Antibody Fv design against a Copia-like N-terminal domain

A helical tryptophan marks this site on the Retrotransposon Copia-like N-terminal domain-containing protein from Pentapetalae, and the starting antibody Fv rests a leucine against it. All structures and binding outcomes here are computational predictions, and none comes from an assay.

Target: MAIVNLLPPSKGDHPGHLLVPIKLNRTNYPYWSKSMIHALTAKNKIGFINGSIEQPSEKDQPTEYTLWNQRNNMILSWLTHSVEPDLAKGVIHAKTAYQVWEDFKDQFS

Starting Fv: VH: EVQLVQSGAEVKKPGESLKISCQAFGYDDFLDPVEWIRQMPGQGLEWIGLIWPIDSKTNYNENFKGQATLSADKSSSTAYLQWSSLKASDTAMYFCAREPDGGGRSFALHYWGQGTMVTVSS VL: DVVMTQTPLSLPVTPGEPASISCTSGQSLLSSDGSRRLHWYLQKPGQSPKLLIYKVSNRASGVPDRFSGSGSGTDFTLKISRVEAEDVGVYFCSQFRNNRRTFGQGTKLEIK

Structure prediction before any mutation:
């Protein structure tokens, strides 16, 4: 898919980076979610959580899959670091940033 | 539940431009795309394109590139379709549509606006 | 763009009889998650289209169980087990892939 955002990571895209000023807890989902949406939009990564950037077939498109997976894993790391530790254990089993986002929405919204 | 309400019917002359609105009512986190579809009288459905309101990214049917322009205003929960240099063959019903908020990303269009009839005649 | 071809384009049916509509895509609709974004809509006279079936075989809320969908790869079918007068309208299949949508030409179902 030519419009999939497979460009190399930008200089500011580090897996351990805290994207929002607070961590998700059981009381602040509306604020946390809006802040995270703005952060991911600014990094041109919102497509990984809204579904506009689809996972390529590993079998049919292995190069595209590898680049997609690198970005997906970076965003998973950002999401995991942006939540309180007891919440991270509950959602770490998801393989995609999209699924983590949907799980948070279902659980806390 | 989302309800889509479109602007009213329009009568235009060839060469004029068009701007149709589609306002969403209900909860909206702007993470769903808004799609636009037209239907000429007695004809089938033609996809015009979509816009993701959160980042304004668009994708268009190649047949309408250069004629159709999609935009969104998150503050009013309104998406817009603009059409330049109308021809009589652009006479059609224009729909906006969206999938449900949340749940698996099916891109199934569950919510449809009521349609905006645009008549282009001299 | 993925071309979607519907047959038949006109389908007169006697009430109480079954009906079947075919939709064929120009390429596979299989997504990496194993699902297929092939949907069916009914447009009754004078109305906006309404979703009937999503992802091949799932009925939308409020859709009677006489409607069913099936298929795989490139070949898909909508079946109505017993046609009723309220089923009159134009049926469209639709696919969504790679941030783009296409529709079949439509099948006009009429009561004879």
């Amino acid at each position: 898919m030519a419009i999939v955002n497979l460009l190399p990571p930008s200089k500011g895209d580090h897996p351990g980076h805290l994207l929002v000023p607070i961590k998700l807890n059981r009381t602040n989902y509306p604020y946390w979610s809006k802040s995270m949406i703005h952060a991911l939009t600014a990094k041109n990564k919102i497509g990984f959580i809204n579904g506009s950037i689809e996972q390529p077939s590993e079998k049919d498109q292995p190069t595209e899959y590898t680049l997609w997976n690198q970005r997906n894993n970076m965003i998973l790391s950002w999401l995991t670091h942006s939540v309180e530790p007891d919440l991270a254990k509950g959602v770490i089993h998801a393989k995609t940033a999209y699924q983590v986002w949907e799980d948070f929405k279902d659980q806390f919204s | 539940e989302v309800q889509l309400v479109q602007s009213g019917a329009e009568v235009k002359k060839p060469g004029e431009s068009l701007k149709i609105s589609c306002q969403a009512f209900g909860y909206d986190d702007f993470l769903d795309p808004v799609e636009w579809i037209r239907q000429m009288p007695g004809q089938g459905l033609e996809w015009i394109g979509l816009i993701w309101p959160i980042d304004s990214k668009t994708n268009y049917n190649e047949n309408f590139k250069g004629q159709a322009t999609l935009s969104a205003d998150k503050s009013s929960s309104t998406a817009y379709l603009q059409w330049s240099s109308l021809k009589a063959s652009d006479t059609a019903m224009y729909f906006c549509a969206r999938e449900p908020d949340g749940g698996g990303r099916s891109f199934a269009l569950h919510y449809w606006g009521q349609g905006t009839m645009v008549t282009v005649s001299s | 763009d993925v071309v979607m071809t519907q047959t038949p384009l006109s389908l007169p049916v006697t009430p109480g009889e079954p009906a079947s509509i075919s939709c064929t895509s120009g390429q596979s609709l299989l997504s990496s998650d194993g699902s297929r974004r092939l949907h069916w809509y009914l447009q009754k006279p004078g109305q906006s289209p309404k979703l009937l079936i999503y992802k091949v075989s799932n009925r939308a809320s409020g859709v009677p169980d006489r409607f069913s969908g099936s298929g795989s790869g490139t070949d898909f079918t909508l079946k109505i087990s017993r046609v009723e007068a309220e089923d009159v309208g134009v049926y469209f299949c639709s696919q969504f892939r790679n941030n783009r949508r296409t529709f079949g030409q439509g099948t006009k179902l009429e009561i004879k």

HC and LC mark the binder's heavy and light chains, each numbered sequentially; residues without a prefix are the target's. At the start, HC Leu31 lies against Trp101, Ile37, Ile46 and Asn50, while HC Asp29 and HC Asp101 form salt bridges with Lys105, and LC Arg37 with Glu54. Each round is compared with the reference, the best design so far.

My read on LC S32Y is a large predicted loss in affinity. The serine in CDR-L1 only grazes Gln55, and the tyrosine variant has no reliable placement on the target. A bulky ring may not fit beside this target loop.

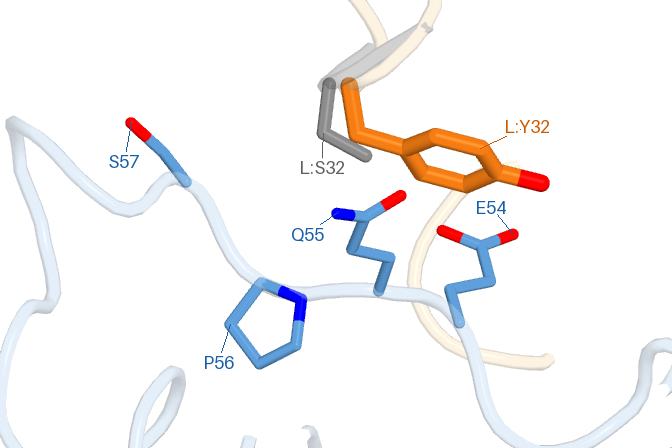
LC S32Y laid onto the reference pose near target Glu54 to Ser57, with the old side chain gray, the new one orange and target residues blue. Each close-up shows one of several predicted models, with close polar atoms joined by dashes; the text counts only contacts that most of the models share.

The HC W52N+K57Y variant is predicted to bind far less strongly than the reference. In CDR-H2, HC Trp52 covers Asn50 and Ser52, and HC Lys57 hydrogen-bonds to Asn44. With both replaced, the complex cannot be modelled dependably, and the blame cannot be divided between the swaps.

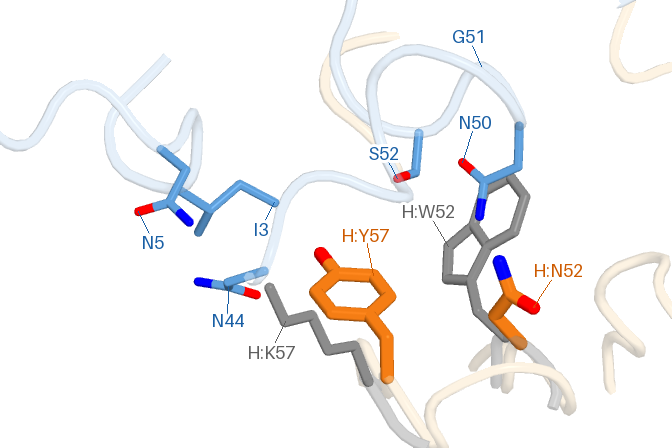
HC W52N+K57Y laid onto the reference pose near target Asn44, Asn50, Gly51 and Ser52.

The model suggests that HC D55S leaves affinity much lower than before. The aspartate leans on Ile46, and the serine variant finds no convincing binding position. That modest contact hardly explains so large a drop.

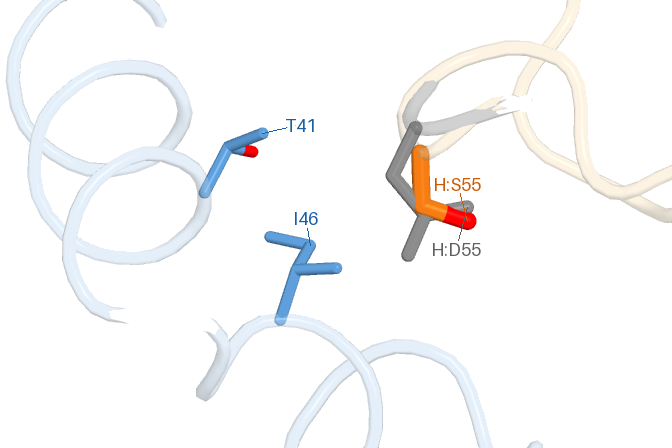
HC D55S laid onto the reference pose near target Thr41 and Ile46.

Against the reference, HC D101Q is computed to be about equivalent. The CDR-H3 salt bridge to Lys105 disappears, glutamine makes no lasting contact, and HC Leu31 leaves Ile46. The bridge seems dispensable, perhaps because HC Asp29 also pairs with that lysine. The swap is not kept.

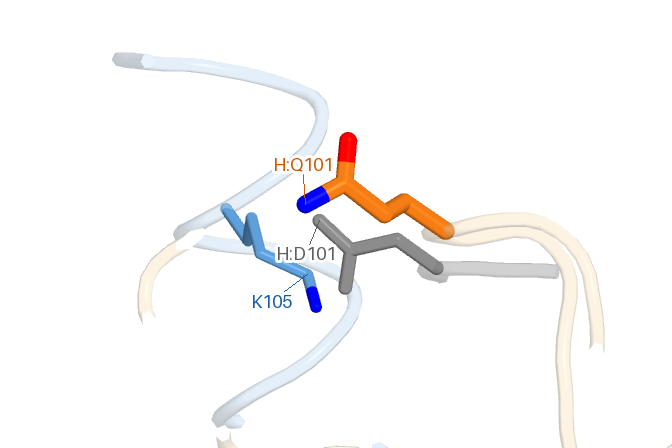
HC D101Q with target Lys105.

LC N99S probably makes no real difference to predicted affinity. The CDR-L3 asparagine has no consistent partner, serine merely brushes Ser52, and HC Asp55 slips off Ile46. One small polar residue apparently offers as little as another, and the starting design remains the reference.

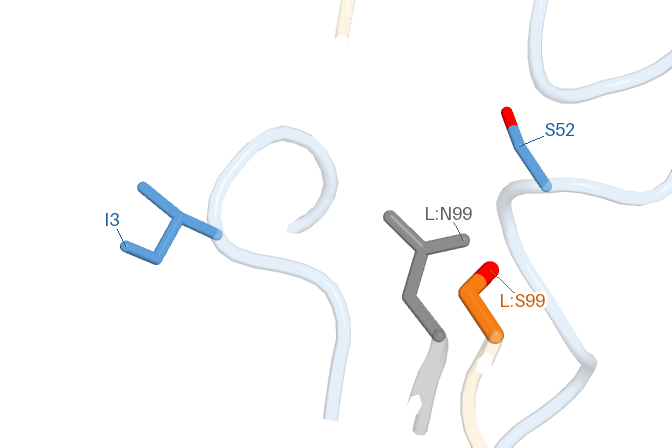
LC N99S with target Ile3 and Ser52.

With LC N99L, the Fv is predicted to bind far more strongly than the reference. Where asparagine was idle, leucine lies against Ser52 and Glu54, and its backbone hydrogen-bonds to Glu54. Its larger, nonpolar side chain plausibly fills space that asparagine and serine leave open.

The heavy chain adjusts too. HC Trp52 gains a hydrogen bond to the Asn50 backbone as HC Arg105 loses one, HC Lys57 leaves Asn44 to touch Ser52 and bond to its backbone, and HC Asp55 releases Ile46. This variant becomes the reference.

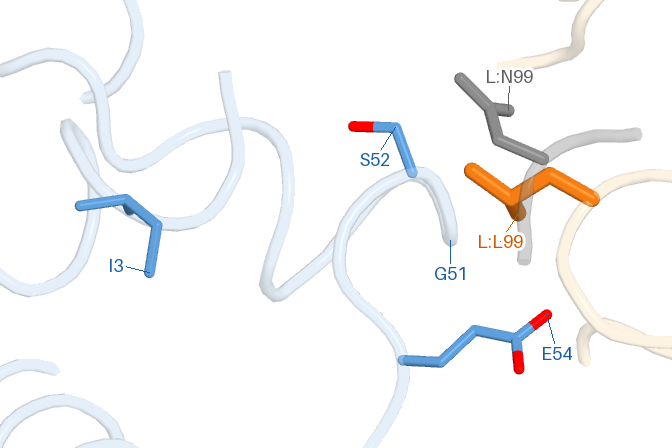
LC N99L with target Ile3, Gly51, Ser52 and Glu54.

The model puts affinity with HC W52F about where it was. Phenylalanine still covers Asn50 and Ser52, but it lacks tryptophan's ring NH and loses both the bond to the Asn50 backbone and the contact with Gly51. LC Leu99 also stops resting on Glu54. Aromatic surface seems to matter more here than the hydrogen bond, and the reference keeps its tryptophan.

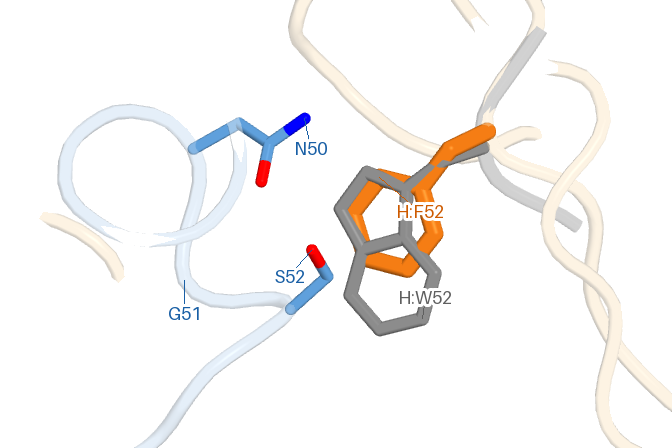
HC W52F with target Asn50, Gly51 and Ser52.

For HC F107R, the prediction is stronger binding than the reference. The CDR-H3 phenylalanine sits against Gly51, whereas arginine hydrogen-bonds to the Asn50 backbone; HC Trp52 meanwhile loses touch with Gly51. A long, flexible donor likely suits the backbone carbonyls here better than a nonpolar ring does. The swap joins LC N99L in the reference.

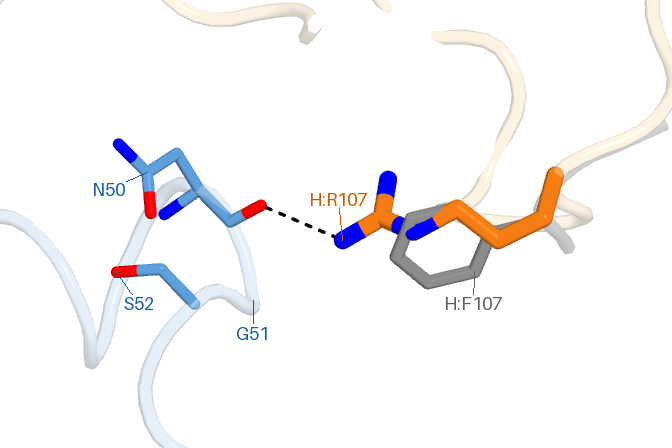
HC F107R with target Asn50, Gly51 and Ser52.

I read HC W52S as a large loss in predicted affinity. The ring that spans Asn50 and Ser52 and bonds to the Asn50 backbone is gone, and no trustworthy complex emerges. Since phenylalanine is tolerated, the missing aromatic bulk is the likely cause, which also fits the earlier result with W52N+K57Y.

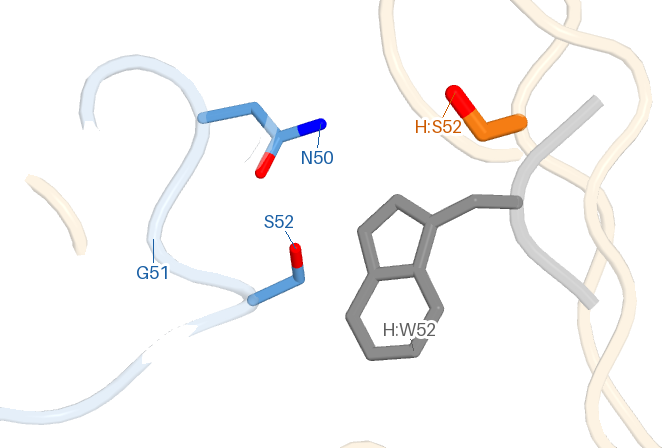
HC W52S with target Asn50, Gly51 and Ser52.

The HC W52F + LC S35I variant is expected to bind more strongly than the reference. Phenylalanine gives up the Asn50 backbone bond but now covers Gly51 as well as Asn50 and Ser52. Neither serine nor isoleucine at LC position 35 holds a contact with the target. HC Asp55 returns to Ile46 and hydrogen-bonds to Asn50 and Ser52, while HC Arg107 loses its Asn50 bond and LC Arg37 its salt bridge to Glu54.

Better seating of CDR-H2 may explain the gain, but neither swap can take the credit: W52F alone was neutral in an earlier background, and S35I is untested alone. Both are carried forward.

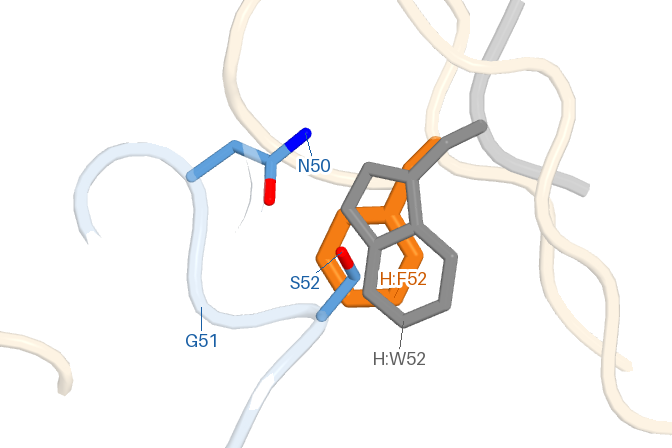
HC W52F with target Asn50, Gly51 and Ser52.

The model suggests that HC L31A + LC L99Y leaves affinity far lower than before, with no reliable arrangement of the complex. Alanine shortens the CDR-H1 side chain that reaches Ile37, Ile46, Asn50 and Trp101, while tyrosine puts a rigid ring where leucine meets Ser52 and Glu54. A cavity at the first position, crowding at the second, or both could be responsible.

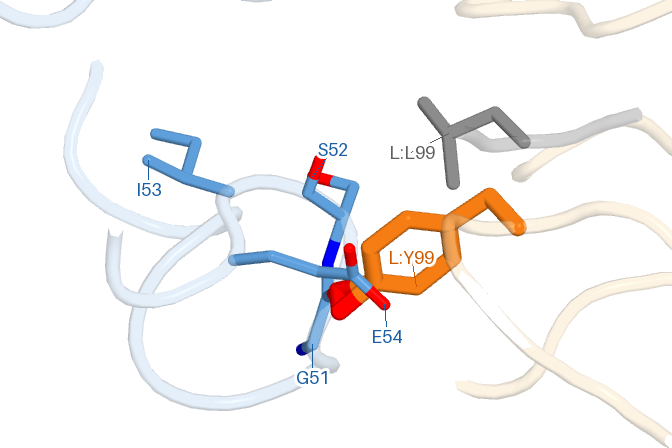
LC L99Y with target Gly51, Ser52, Ile53 and Glu54.

Next to the reference, HC R105E is predicted to be weaker. This CDR-H3 arginine hydrogen-bonds to the backbones of Phe48 and Ile49, lies against Gly51 and Tyr98, and bonds to Tyr98 through its own backbone. Glutamate instead touches Tyr98 and Gln99 and bonds to the Gln99 backbone. A carboxylate cannot donate to backbone carbonyls, which probably costs the loop an anchor.

Elsewhere, HC Phe52, HC Ile54 and HC Asp55 lose contact with Gly51, Thr41 and Ile46 respectively. HC Arg107 regains its Asn50 bond, and HC Asp32 pairs with Lys105 but also nears the like charge of Glu102. The arginine stays.

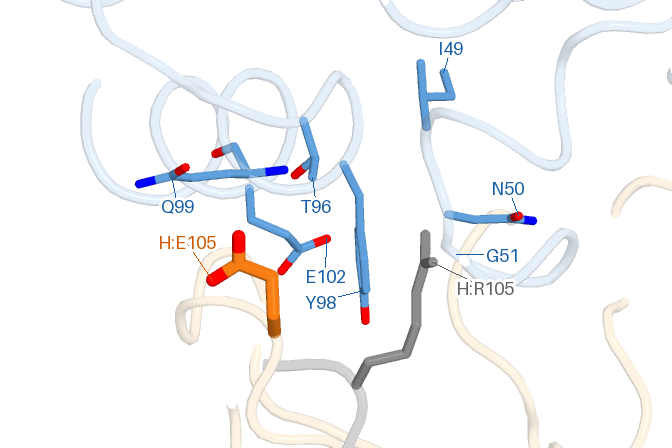
HC R105E with target Ile49, Asn50, Gly51, Tyr98, Gln99 and Glu102.

HC R107H probably brings a loss in predicted affinity. In the current reference the arginine hydrogen-bonds to the Gly51 backbone, while histidine keeps no stable contact. HC Ile54 also leaves Thr41, and HC Asp55 loses its Asn50 bond. Histidine can donate a hydrogen bond but seems too short to do so here, and the swap is dropped.

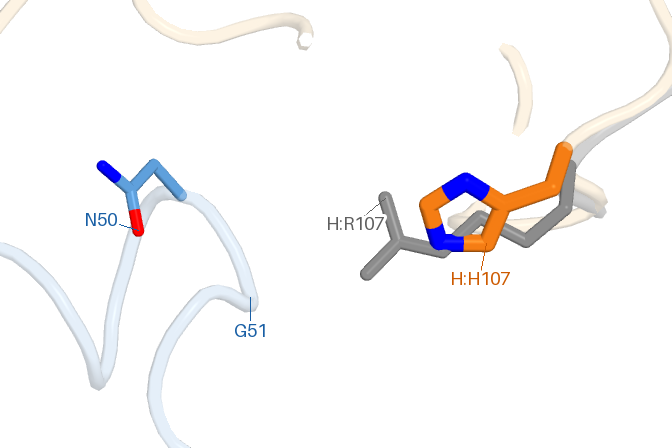
HC R107H with target Asn50 and Gly51.

The HC G104L variant is modelled as binding less strongly than the reference. Glycine skims Tyr98, and leucine does little more, skimming Tyr98 and Gln99. Meanwhile HC Ile54 leaves Thr41, and HC Asp55 loses its bonds to Asn50 and Ser52. CDR-H3 may need glycine's flexibility or small size for the neighbouring loop to seat well, so the reference is unchanged.

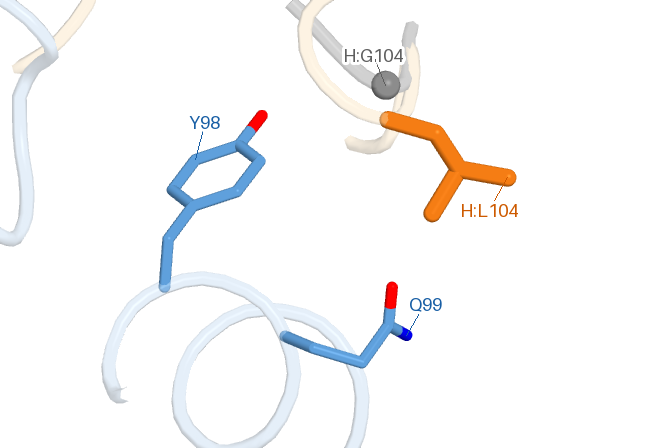
HC G104L with target Tyr98 and Gln99.

The best design overall carries HC W52F+F107R and LC S35I+N99L. It is predicted to bind far more strongly than the start, through a confidently modelled interface.

Final Fv: VH: EVQLVQSGAEVKKPGESLKISCQAFGYDDFLDPVEWIRQMPGQGLEWIGLIFPIDSKTNYNENFKGQATLSADKSSSTAYLQWSSLKASDTAMYFCAREPDGGGRSRALHYWGQGTMVTVSS VL: DVVMTQTPLSLPVTPGEPASISCTSGQSLLSSDGIRRLHWYLQKPGQSPKLLIYKVSNRASGVPDRFSGSGSGTDFTLKISRVEAEDVGVYFCSQFRNLRRTFGQGTKLEIK

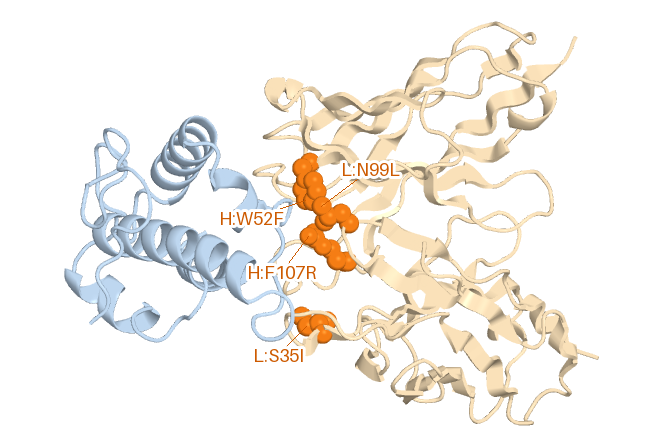
The whole final complex, with the target pale blue, the binder pale orange and side chains that differ from the start as orange spheres.

The predictions favor a binder that covers the target from Phe48 to Glu54 with close packing and hydrogen bonds to its backbone. That means an aromatic ring at HC position 52, either tryptophan or phenylalanine, over Asn50 and Ser52, and leucine at LC position 99 against Ser52 and Glu54. They favor arginines at HC positions 105 and 107 as long donors to the backbone, and aspartate at HC position 55 beside Ile46, Asn50 and Ser52. HC Leu31 is worth keeping against Trp101 and the nearby isoleucines, though it is never changed alone.

Individual salt bridges look less important, since those from HC Asp101 and LC Arg37 can each be lost with no net predicted cost. The models argue against serine at HC position 52 or 55, an acid at HC position 105, a short ring in place of HC Arg107, and added bulk at LC Ser32 or HC Gly104.